Target, a DUF4157 domain-containing protein from Propionibacteriales (possibly a single domain of it): MTGAQKLKLVVNFVNLSTLAGFAAGLIGRARFSRGPRGLFLATGYRLGFPAAGAFTIGNVVLTRRDRAYLDARPLLVEHEERHSWQYFWLIGLPLLPLYVVGAAWSWIRTGCPASRNPFERLAGLADGNYVERPVQPFGRTLQQTFRRR

Starting antibody Fv: VH: DVQLQESGPSLVKPSQTLSLTCSVTGDSIDNDEWSWIRKFPGNRLEYMGFVIEDEPPSYNPSLKSRISITRDTSKNQYYLDLNSVTTEDTATYYCANLARFYWGQGTLVTVSA VL: DIVLTQSPATLSVTPGNSVSLSCRASQSIENYLHWYQQKSHESPRLLIKYATELESGIPSRFSGSGSGTDFTLSINSVETEDFGMYFCQQFLSHPWTFGGGTKLEIK

Predicted complex (target, then binder):
Amino acid sequence: MTGAQKLKLVVNFVNLSTLAGFAAGLIGRARFSRGPRGLFLATGYRLGFPAAGAFTIGNVVLTRRDRAYLDARPLLVEHEERHSWQYFWLIGLPLLPLYVVGAAWSWIRTGCPASRNPFERLAGLADGNYVERPVQPFGRTLQQTFRRR
Amino acid sequence: DVQLQESGPSLVKPSQTLSLTCSVTGDSIDNDEWSWIRKFPGNRLEYMGFVIEDEPPSYNPSLKSRISITRDTSKNQYYLDLNSVTTEDTATYYCANLARFYWGQGTLVTVSA
Amino acid sequence: DIVLTQSPATLSVTPGNSVSLSCRASQSIENYLHWYQQKSHESPRLLIKYATELESGIPSRFSGSGSGTDFTLSINSVETEDFGMYFCQQFLSHPWTFGGGTKLEIK
Repeated sequence: MTGAQKLKLVVNFVNLSTLAGFAAGLIGRARFSRGPRGLFLATGYRLGFPAAGAFTIGNVVLTRRDRAYLDARPLLVEHEERHSWQYFWLIGLPLLPLYVVGAAWSWIRTGCPASRNPFERLAGLADGNYVERPVQPFGRTLQQTFRRR
Repeated sequence: DVQLQESGPSLVKPSQTLSLTCSVTGDSIDNDEWSWIRKFPGNRLEYMGFVIEDEPPSYNPSLKSRISITRDTSKNQYYLDLNSVTTEDTATYYCANLARFYWGQGTLVTVSA
Repeated sequence: DIVLTQSPATLSVTPGNSVSLSCRASQSIENYLHWYQQKSHESPRLLIKYATELESGIPSRFSGSGSGTDFTLSINSVETEDFGMYFCQQFLSHPWTFGGGTKLEIK
């Protein structure tokens, strides 16, 4: 585990996101185990919400599947790890204005606040159920937005 | 103890459908993925595909639309159907769960006129 | 598909000597590679997980090394029970693929 991964683990405990992840797992009656790179795995999660096959809160990755399912899918775990880093940046280093700027930038360029948002692109748009939209002139974005009135 | 046991015919004629059954004891097939793997003469292994609860099956593209993997949770069995076989489909067929490293003993299926 | 190329195809060795088996991937698979042993008329047996982790119950004369694209299975002081086929398998992405195998023969 690198120094940066250790810092992420500490920060995500201090900012309470990892504790929220453990709480969600307890509510879902999941079993906890240690994962790679400072992640925790909450397996056997029994609640139907959210509908995703796996999701992340802080350093906790939750799934309704078992540990072997995650062990066999390193790309899925790496996608969820990228969300764990987003908790680090968005909560422990409160860069909420940067996320808002990224959403505004995506909205200006495509009319969609997520498809060109750097934080969603870093997590993998297809893995987050977003579709990359073509860039369009800002005048067209304003026209589409205000014509909906 | 988890055991996987393949069963089915050992001889299949060309153009017919190869059908195999995997019987699983000691674990439920409605957990994780359950797969078929084959070993050709010459010792090449090919991962054919898998079935998993609540998701569509996943197949090796090399088998195109010839393959179907299905399951019956009431019997704790899963099945392989391989259509339009040729002599090149002669192999030892294994059922497996590679996430947990379970392998069946293998069954040789020969495709011959 | 990720292609795994194993070399040599056949390796003859006198018991007591050490050998190394190579597996090369067509793209980086990080450490998402397993090593299996398959003896005649048996199912494959897991030896090494995640390129380097010795599976429980496997003799310590077996070891794995490498990451990215180049991987090595090493057998220190080969015993007569070690002959058979050795396969590498990647599990980075589906379809999972196997190497062509290395046959270890006792000379």

The site combines charged loop residues (Arg64, Arg65, Asp66, Arg73) with a helical surface (Ala68, Tyr69, Asp71, Ala72, Pro74, Leu75, Glu78). The heavy chain (HC) faces the loop residues, Ala68 and Tyr69, while the light chain (LC) covers the remaining helical positions. Antibody residues are marked HC or LC and numbered sequentially along each chain, and unmarked residues belong to the target. All structures and outcomes here are computed, not measured, so real binding may differ. Each mutant is compared with the parent sequence, meaning the best design up to that point.

Carrying HC Asp32His, HC Glu53Arg and HC Arg100Lys, the modelled complex appears far less stable than that of the parent sequence. In the parent, HC Asp32 in CDR-H1 rests on Tyr69 near the like-charged Asp66, and HC Glu53 in CDR-H2 makes a backbone hydrogen bond to Arg65. HC Arg100 in CDR-H3 pairs with Asp66 and lies against Ala68. The mutant cannot be placed reliably, so its contacts are unknown. An arginine beside Arg64 and Arg65 could be repelled, but no edit is tested alone.

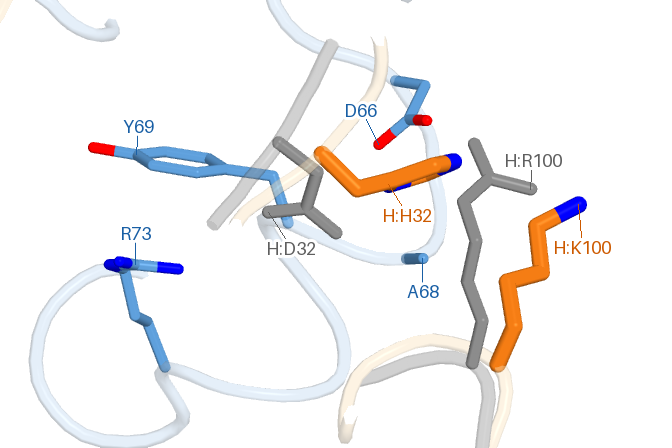
HC Asp32His and HC Arg100Lys are overlaid on the parent's pose near Asp66, Ala68, Tyr69 and Arg73, with old side chains gray, new ones orange and target residues blue. In every panel, a dashed line is a polar contact in that particular model; the discussion ignores those that don't recur across predictions.

The mutant with HC Asn31Asp and LC Glu30Asp shows improved predicted binding. HC Asn31 in CDR-H1 has no consistent partner, whereas the aspartate just reaches Arg65, bringing negative charge toward the arginine-rich loop. In CDR-L1, the shorter LC Asp30 still sits near the like-charged Glu78. Better charge matching on the HC side is a plausible cause, though either edit could contribute. Both enter the parent sequence.

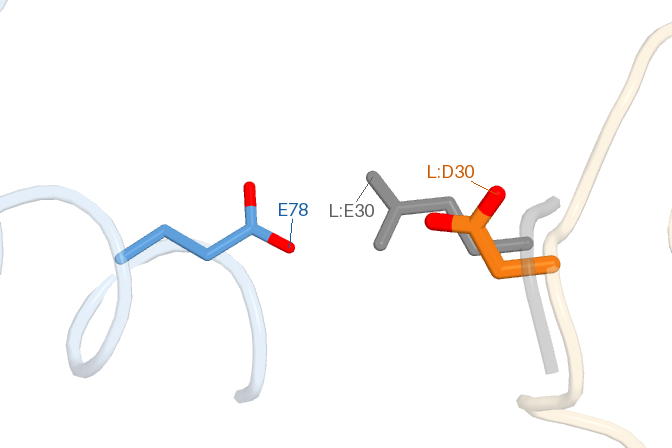
LC Glu30Asp is shown beside Glu78.

Applied to the parent sequence, LC Asp30His and LC Tyr32Trp are predicted to strongly disfavor binding. These CDR-L1 edits remove the charge near Glu78, but also a tyrosine that lies against Pro74 and hydrogen-bonds to Glu78. No dependable pose emerges. Tryptophan is bulkier and lacks the hydroxyl, so it may fit this spot poorly, although the histidine could also be responsible.

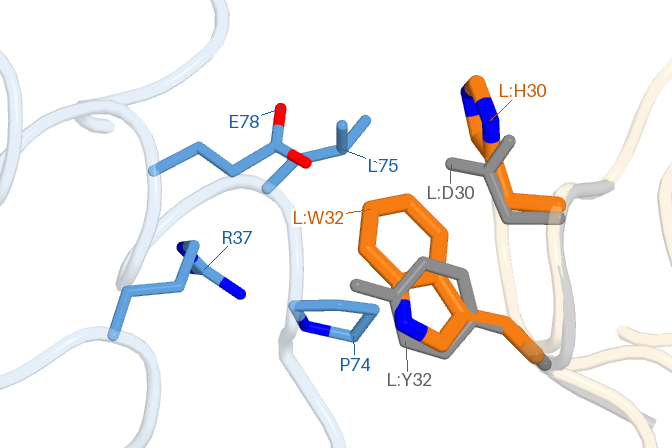
LC Tyr32Trp and LC Asp30His are shown with Arg37, Pro74, Leu75 and Glu78.

With HC Arg100Ser, LC Phe91His and LC Leu92Tyr, the predicted complex looks much less stable than the parent's. Serine cannot reproduce the salt bridge from HC Arg100 to Asp66. In CDR-L3, LC Phe91 covers Ala72 and Pro74 and LC Leu92 meets Leu75, so more polar replacements may suit this nonpolar patch badly. The mutant's placement is too uncertain to check either idea.

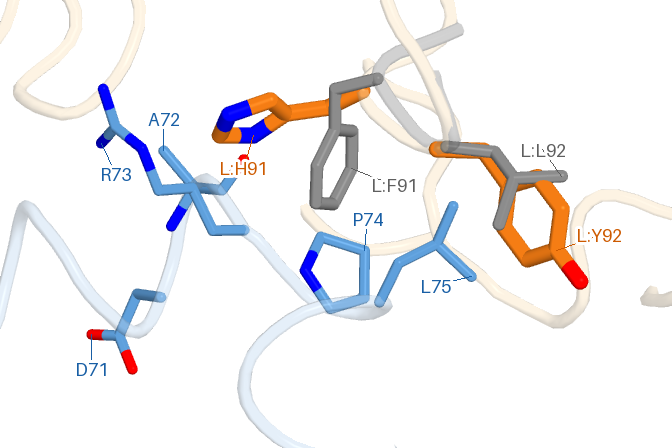
LC Leu92Tyr and LC Phe91His are overlaid on the parent's pose beside Asp71, Ala72, Arg73, Pro74 and Leu75.

The mutant combining HC Arg100Thr and LC Leu92Val shows sharply reduced binding in the prediction. Both side chains become shorter and branch close to the backbone, so they may fall short of their former partners, Asp66 and Ala68 for the HC residue and Leu75 for the LC residue. Again the model settles on no trustworthy pose. Since this mutant and the previous one alter both positions, the loss cannot be assigned to either.

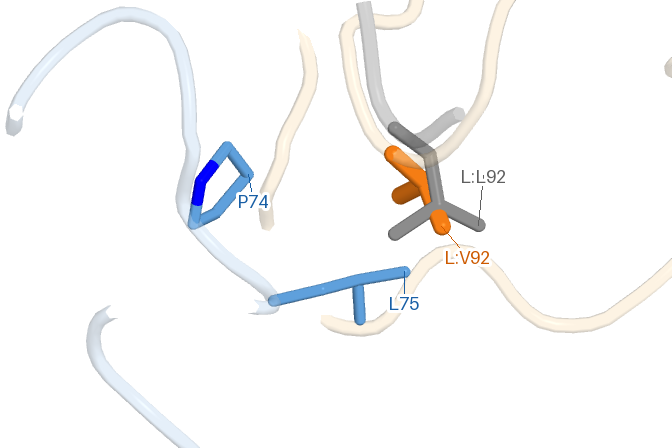
LC Leu92Val is shown next to Pro74 and Leu75.

On its own, LC Phe91Met is predicted to be roughly binding-neutral. Methionine keeps the contact with Ala72 but gives up Pro74, and HC Arg100 no longer rests on Ala68. A flexible nonpolar side chain seems able to stand in for the ring here. The parent sequence stays unchanged.

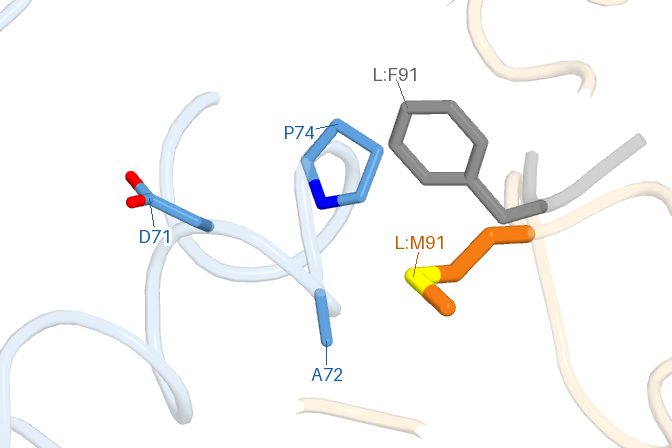
LC Phe91Met is shown with Asp71, Ala72 and Pro74.

Carrying HC Glu55Ile and LC Asp30Asn, the computed complex appears less stable than the parent's. HC Glu55 in CDR-H2 forms a salt bridge with Arg65 and a hydrogen bond with Tyr69. Isoleucine can make neither, and only grazes those residues and Asn129. LC Asn30 removes the like charge near Glu78 but finds no lasting partner. Any relief there seems too small to offset the lost polar bonds.

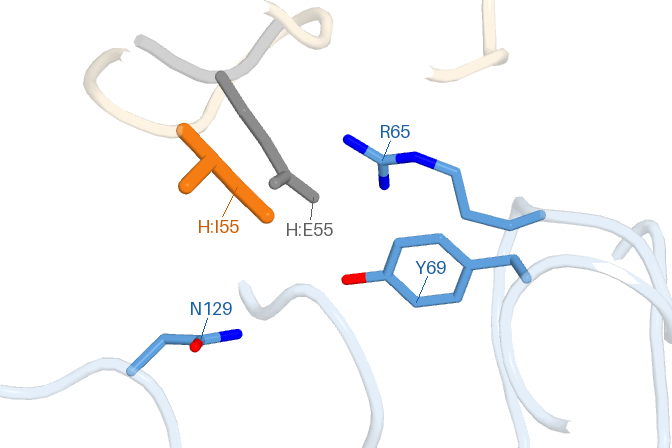
HC Glu55Ile is shown with Arg65, Tyr69 and Asn129.

The mutant with HC Glu53Trp, LC Tyr32Val and LC Trp96Tyr shows greatly reduced predicted binding. It puts a bulky ring where HC Glu53 makes its backbone hydrogen bond to Arg65. It also shrinks LC Tyr32, the partner of Pro74 and Glu78, and LC Trp96, the CDR-L3 residue lying on Ala72. Losing aromatic coverage of the helical surface could be costly, but without a reliable pose the cause remains open.

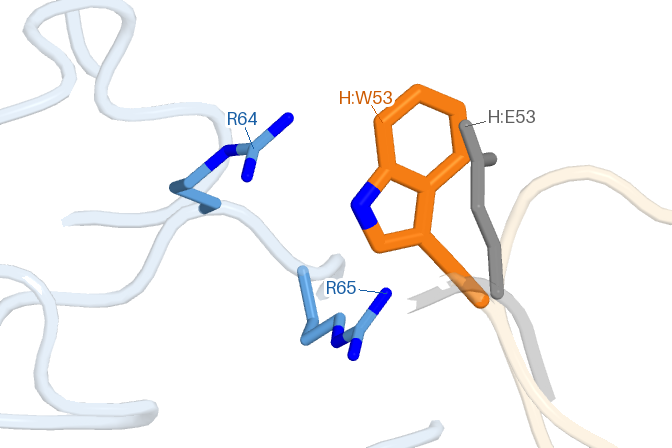
HC Glu53Trp is overlaid on the parent's pose near Arg64 and Arg65.

Applied alone to the parent sequence, HC Glu55Ile is expected to disfavor binding. The bonds to Arg65 and Tyr69 give way to a glancing contact with Tyr69. Elsewhere, HC Ala99 and HC Arg100 lift off Ala68, and LC Asp30 is no longer close to Glu78. This edit is therefore enough to cause a loss, probably because the carboxylate both matches Arg65 and helps seat the neighboring loops.

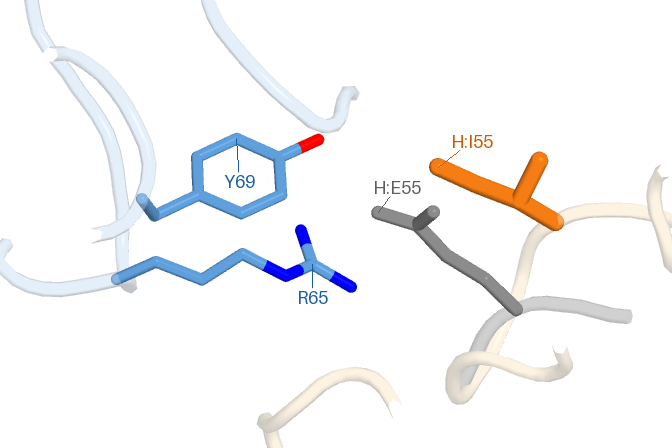
HC Glu55Ile is shown beside Arg65 and Tyr69.

With HC Glu53Gln and LC Tyr50His, the modelled complex appears about as stable as the parent's. HC Gln53 retains the backbone hydrogen bond to Arg65, which does not require a charged side chain. In CDR-L2, LC Tyr50 hydrogen-bonds to the backbone of Asp71, while the smaller histidine makes no persistent contact. Unless the edits offset each other, neither the acid nor the tyrosine's bond contributes much. Neither edit is kept.

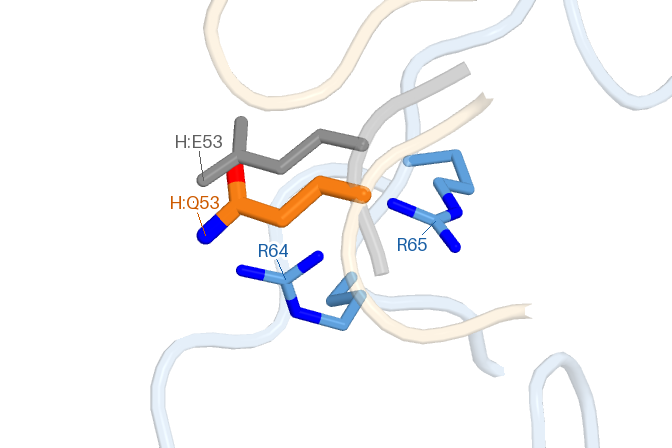
HC Glu53Gln is shown with Arg64 and Arg65.

The LC Trp96Tyr mutant shows reduced binding in the model. Tryptophan's packing against Ala72 is replaced by a hydrogen bond to that residue's backbone, and HC Glu53 gains a salt bridge with Arg64. The added polar contacts do not compensate, which suggests that the small, nonpolar Ala72 is better served by the broad indole ring.

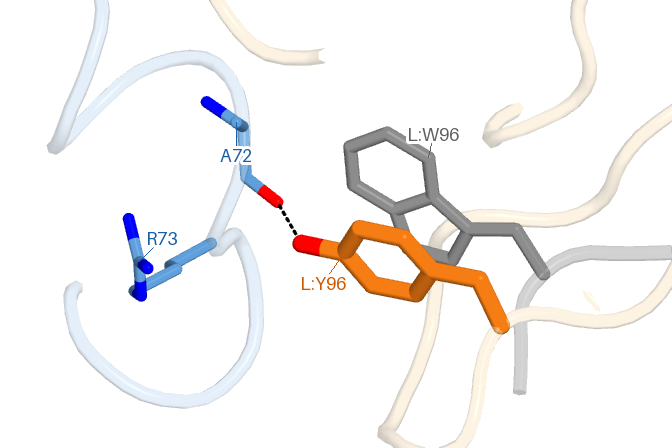
LC Trp96Tyr is shown next to Ala72 and Arg73.

Introduced into the parent sequence, HC Ile52Leu is predicted to leave binding essentially unchanged. Both isomers lie against Arg65 and Tyr69 from CDR-H2, and in the mutant HC Asp32 is no longer close to Asp66. Nonpolar bulk seems to matter more here than the exact branching. The parent keeps its isoleucine.

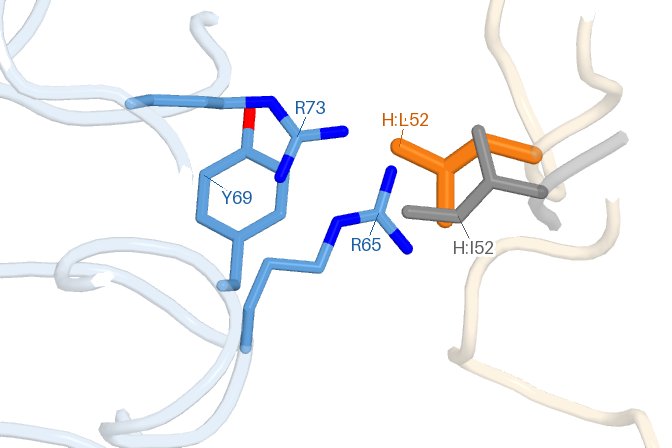
HC Ile52Leu is shown with Arg65, Tyr69 and Arg73.

Carrying LC Tyr50Trp, the predicted complex appears more stable than the parent's. The hydrogen bond to the Asp71 backbone is exchanged for packing against that residue. The larger ring probably buries more surface, and the earlier histidine mutant also suggests that the bond is dispensable. This edit joins the parent sequence.

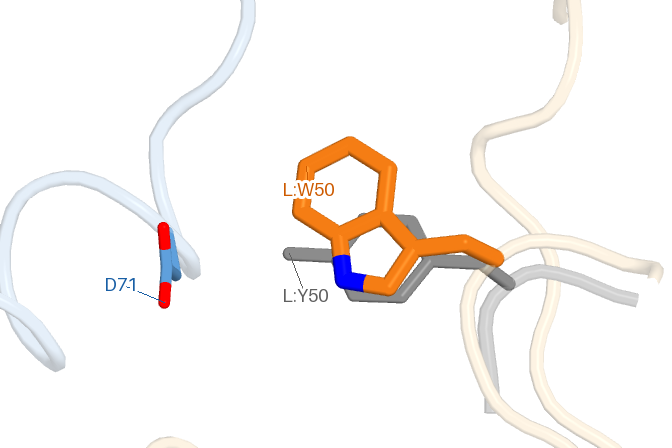
LC Tyr50Trp is shown against Asp71.

The mutant with HC Phe50Leu, HC Arg100His and LC Phe91Met shows improved computed binding. HC Leu50 in CDR-H2 only brushes Arg73, as the phenylalanine does. HC His100 trades the Asp66 salt bridge for a hydrogen bond and stays against Ala68, so that salt bridge is evidently not essential. LC Phe91 touches Pro74 in this parent, whereas methionine meets Ala72. The methionine was neutral on an earlier parent, and the contacts do not reveal which edit brings the gain. All three are carried forward.

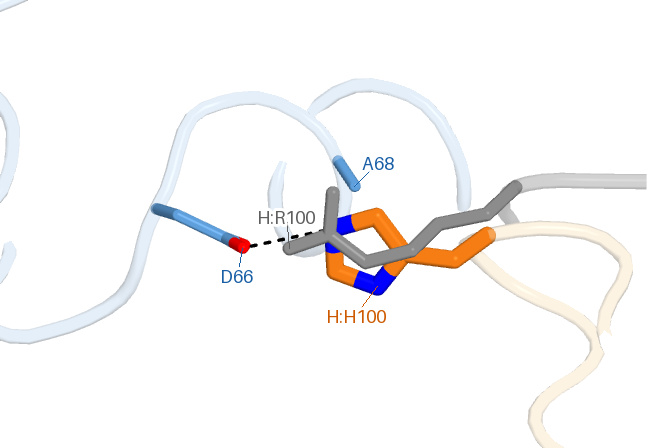
HC Arg100His is shown with Asp66 and Ala68.

Applied to the parent sequence, HC Leu50Pro and HC Ile52Lys are expected to disfavor binding severely. The parent's HC Leu50 skims Arg73, and HC Ile52 lies against Arg65 and Tyr69. The mutant has no credible pose. Proline could distort the strand leading into CDR-H2, and lysine would put positive charge beside Arg65, but these effects cannot be separated.

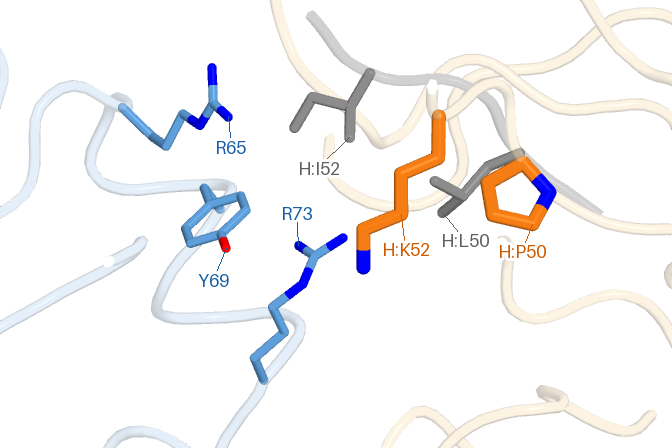
HC Ile52Lys and HC Leu50Pro are overlaid on the parent's pose near Arg65, Tyr69 and Arg73.

The best design overall carries HC Asn31Asp, HC Phe50Leu, HC Arg100His, LC Glu30Asp, LC Tyr50Trp and LC Phe91Met. It is predicted to bind far better than the starting antibody, with moderate confidence in the interface.

Its sequence: VH: DVQLQESGPSLVKPSQTLSLTCSVTGDSIDDDEWSWIRKFPGNRLEYMGLVIEDEPPSYNPSLKSRISITRDTSKNQYYLDLNSVTTEDTATYYCANLAHFYWGQGTLVTVSA VL: DIVLTQSPATLSVTPGNSVSLSCRASQSIDNYLHWYQQKSHESPRLLIKWATELESGIPSRFSGSGSGTDFTLSINSVETEDFGMYFCQQMLSHPWTFGGGTKLEIK

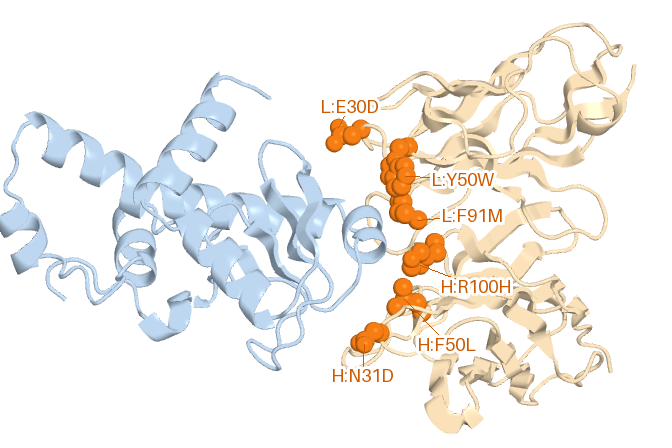
The whole final complex is shown with the target pale blue, the antibody pale orange and side chains that differ from the start as orange spheres.

The predictions favor an acidic heavy chain facing the target's arginines. In the final model HC Asp31 forms salt bridges with Arg46, Arg64 and Arg65, HC Glu33 with Arg73, HC Asp54 with Arg64, and HC Glu55 with Arg65. HC Glu55, which also bonds to Tyr69, has the most direct support, while HC Glu33 and HC Asp54 are never varied. HC position 52 suits isoleucine or leucine against Arg65 and Tyr69. HC position 100 accepts arginine or histidine, both able to bond to Asp66 while covering Ala68.

On the helical surface, the predictions favor broad packing: tryptophan at LC position 50 on Asp71, tryptophan at LC position 96 on Ala72, and methionine or phenylalanine at LC position 91. They disfavor replacing HC Glu55 with isoleucine or LC Trp96 with tyrosine. On weaker evidence from combined edits, they also argue against positive charge at HC positions 52 and 53, proline at HC position 50, small residues at HC position 100, and replacing LC Tyr32 or LC Leu92. Like charges remain between HC Asp32 and Asp66 and between LC Asp30 and Glu78, and no mutant that removes either acid improves predicted binding, though each includes other edits.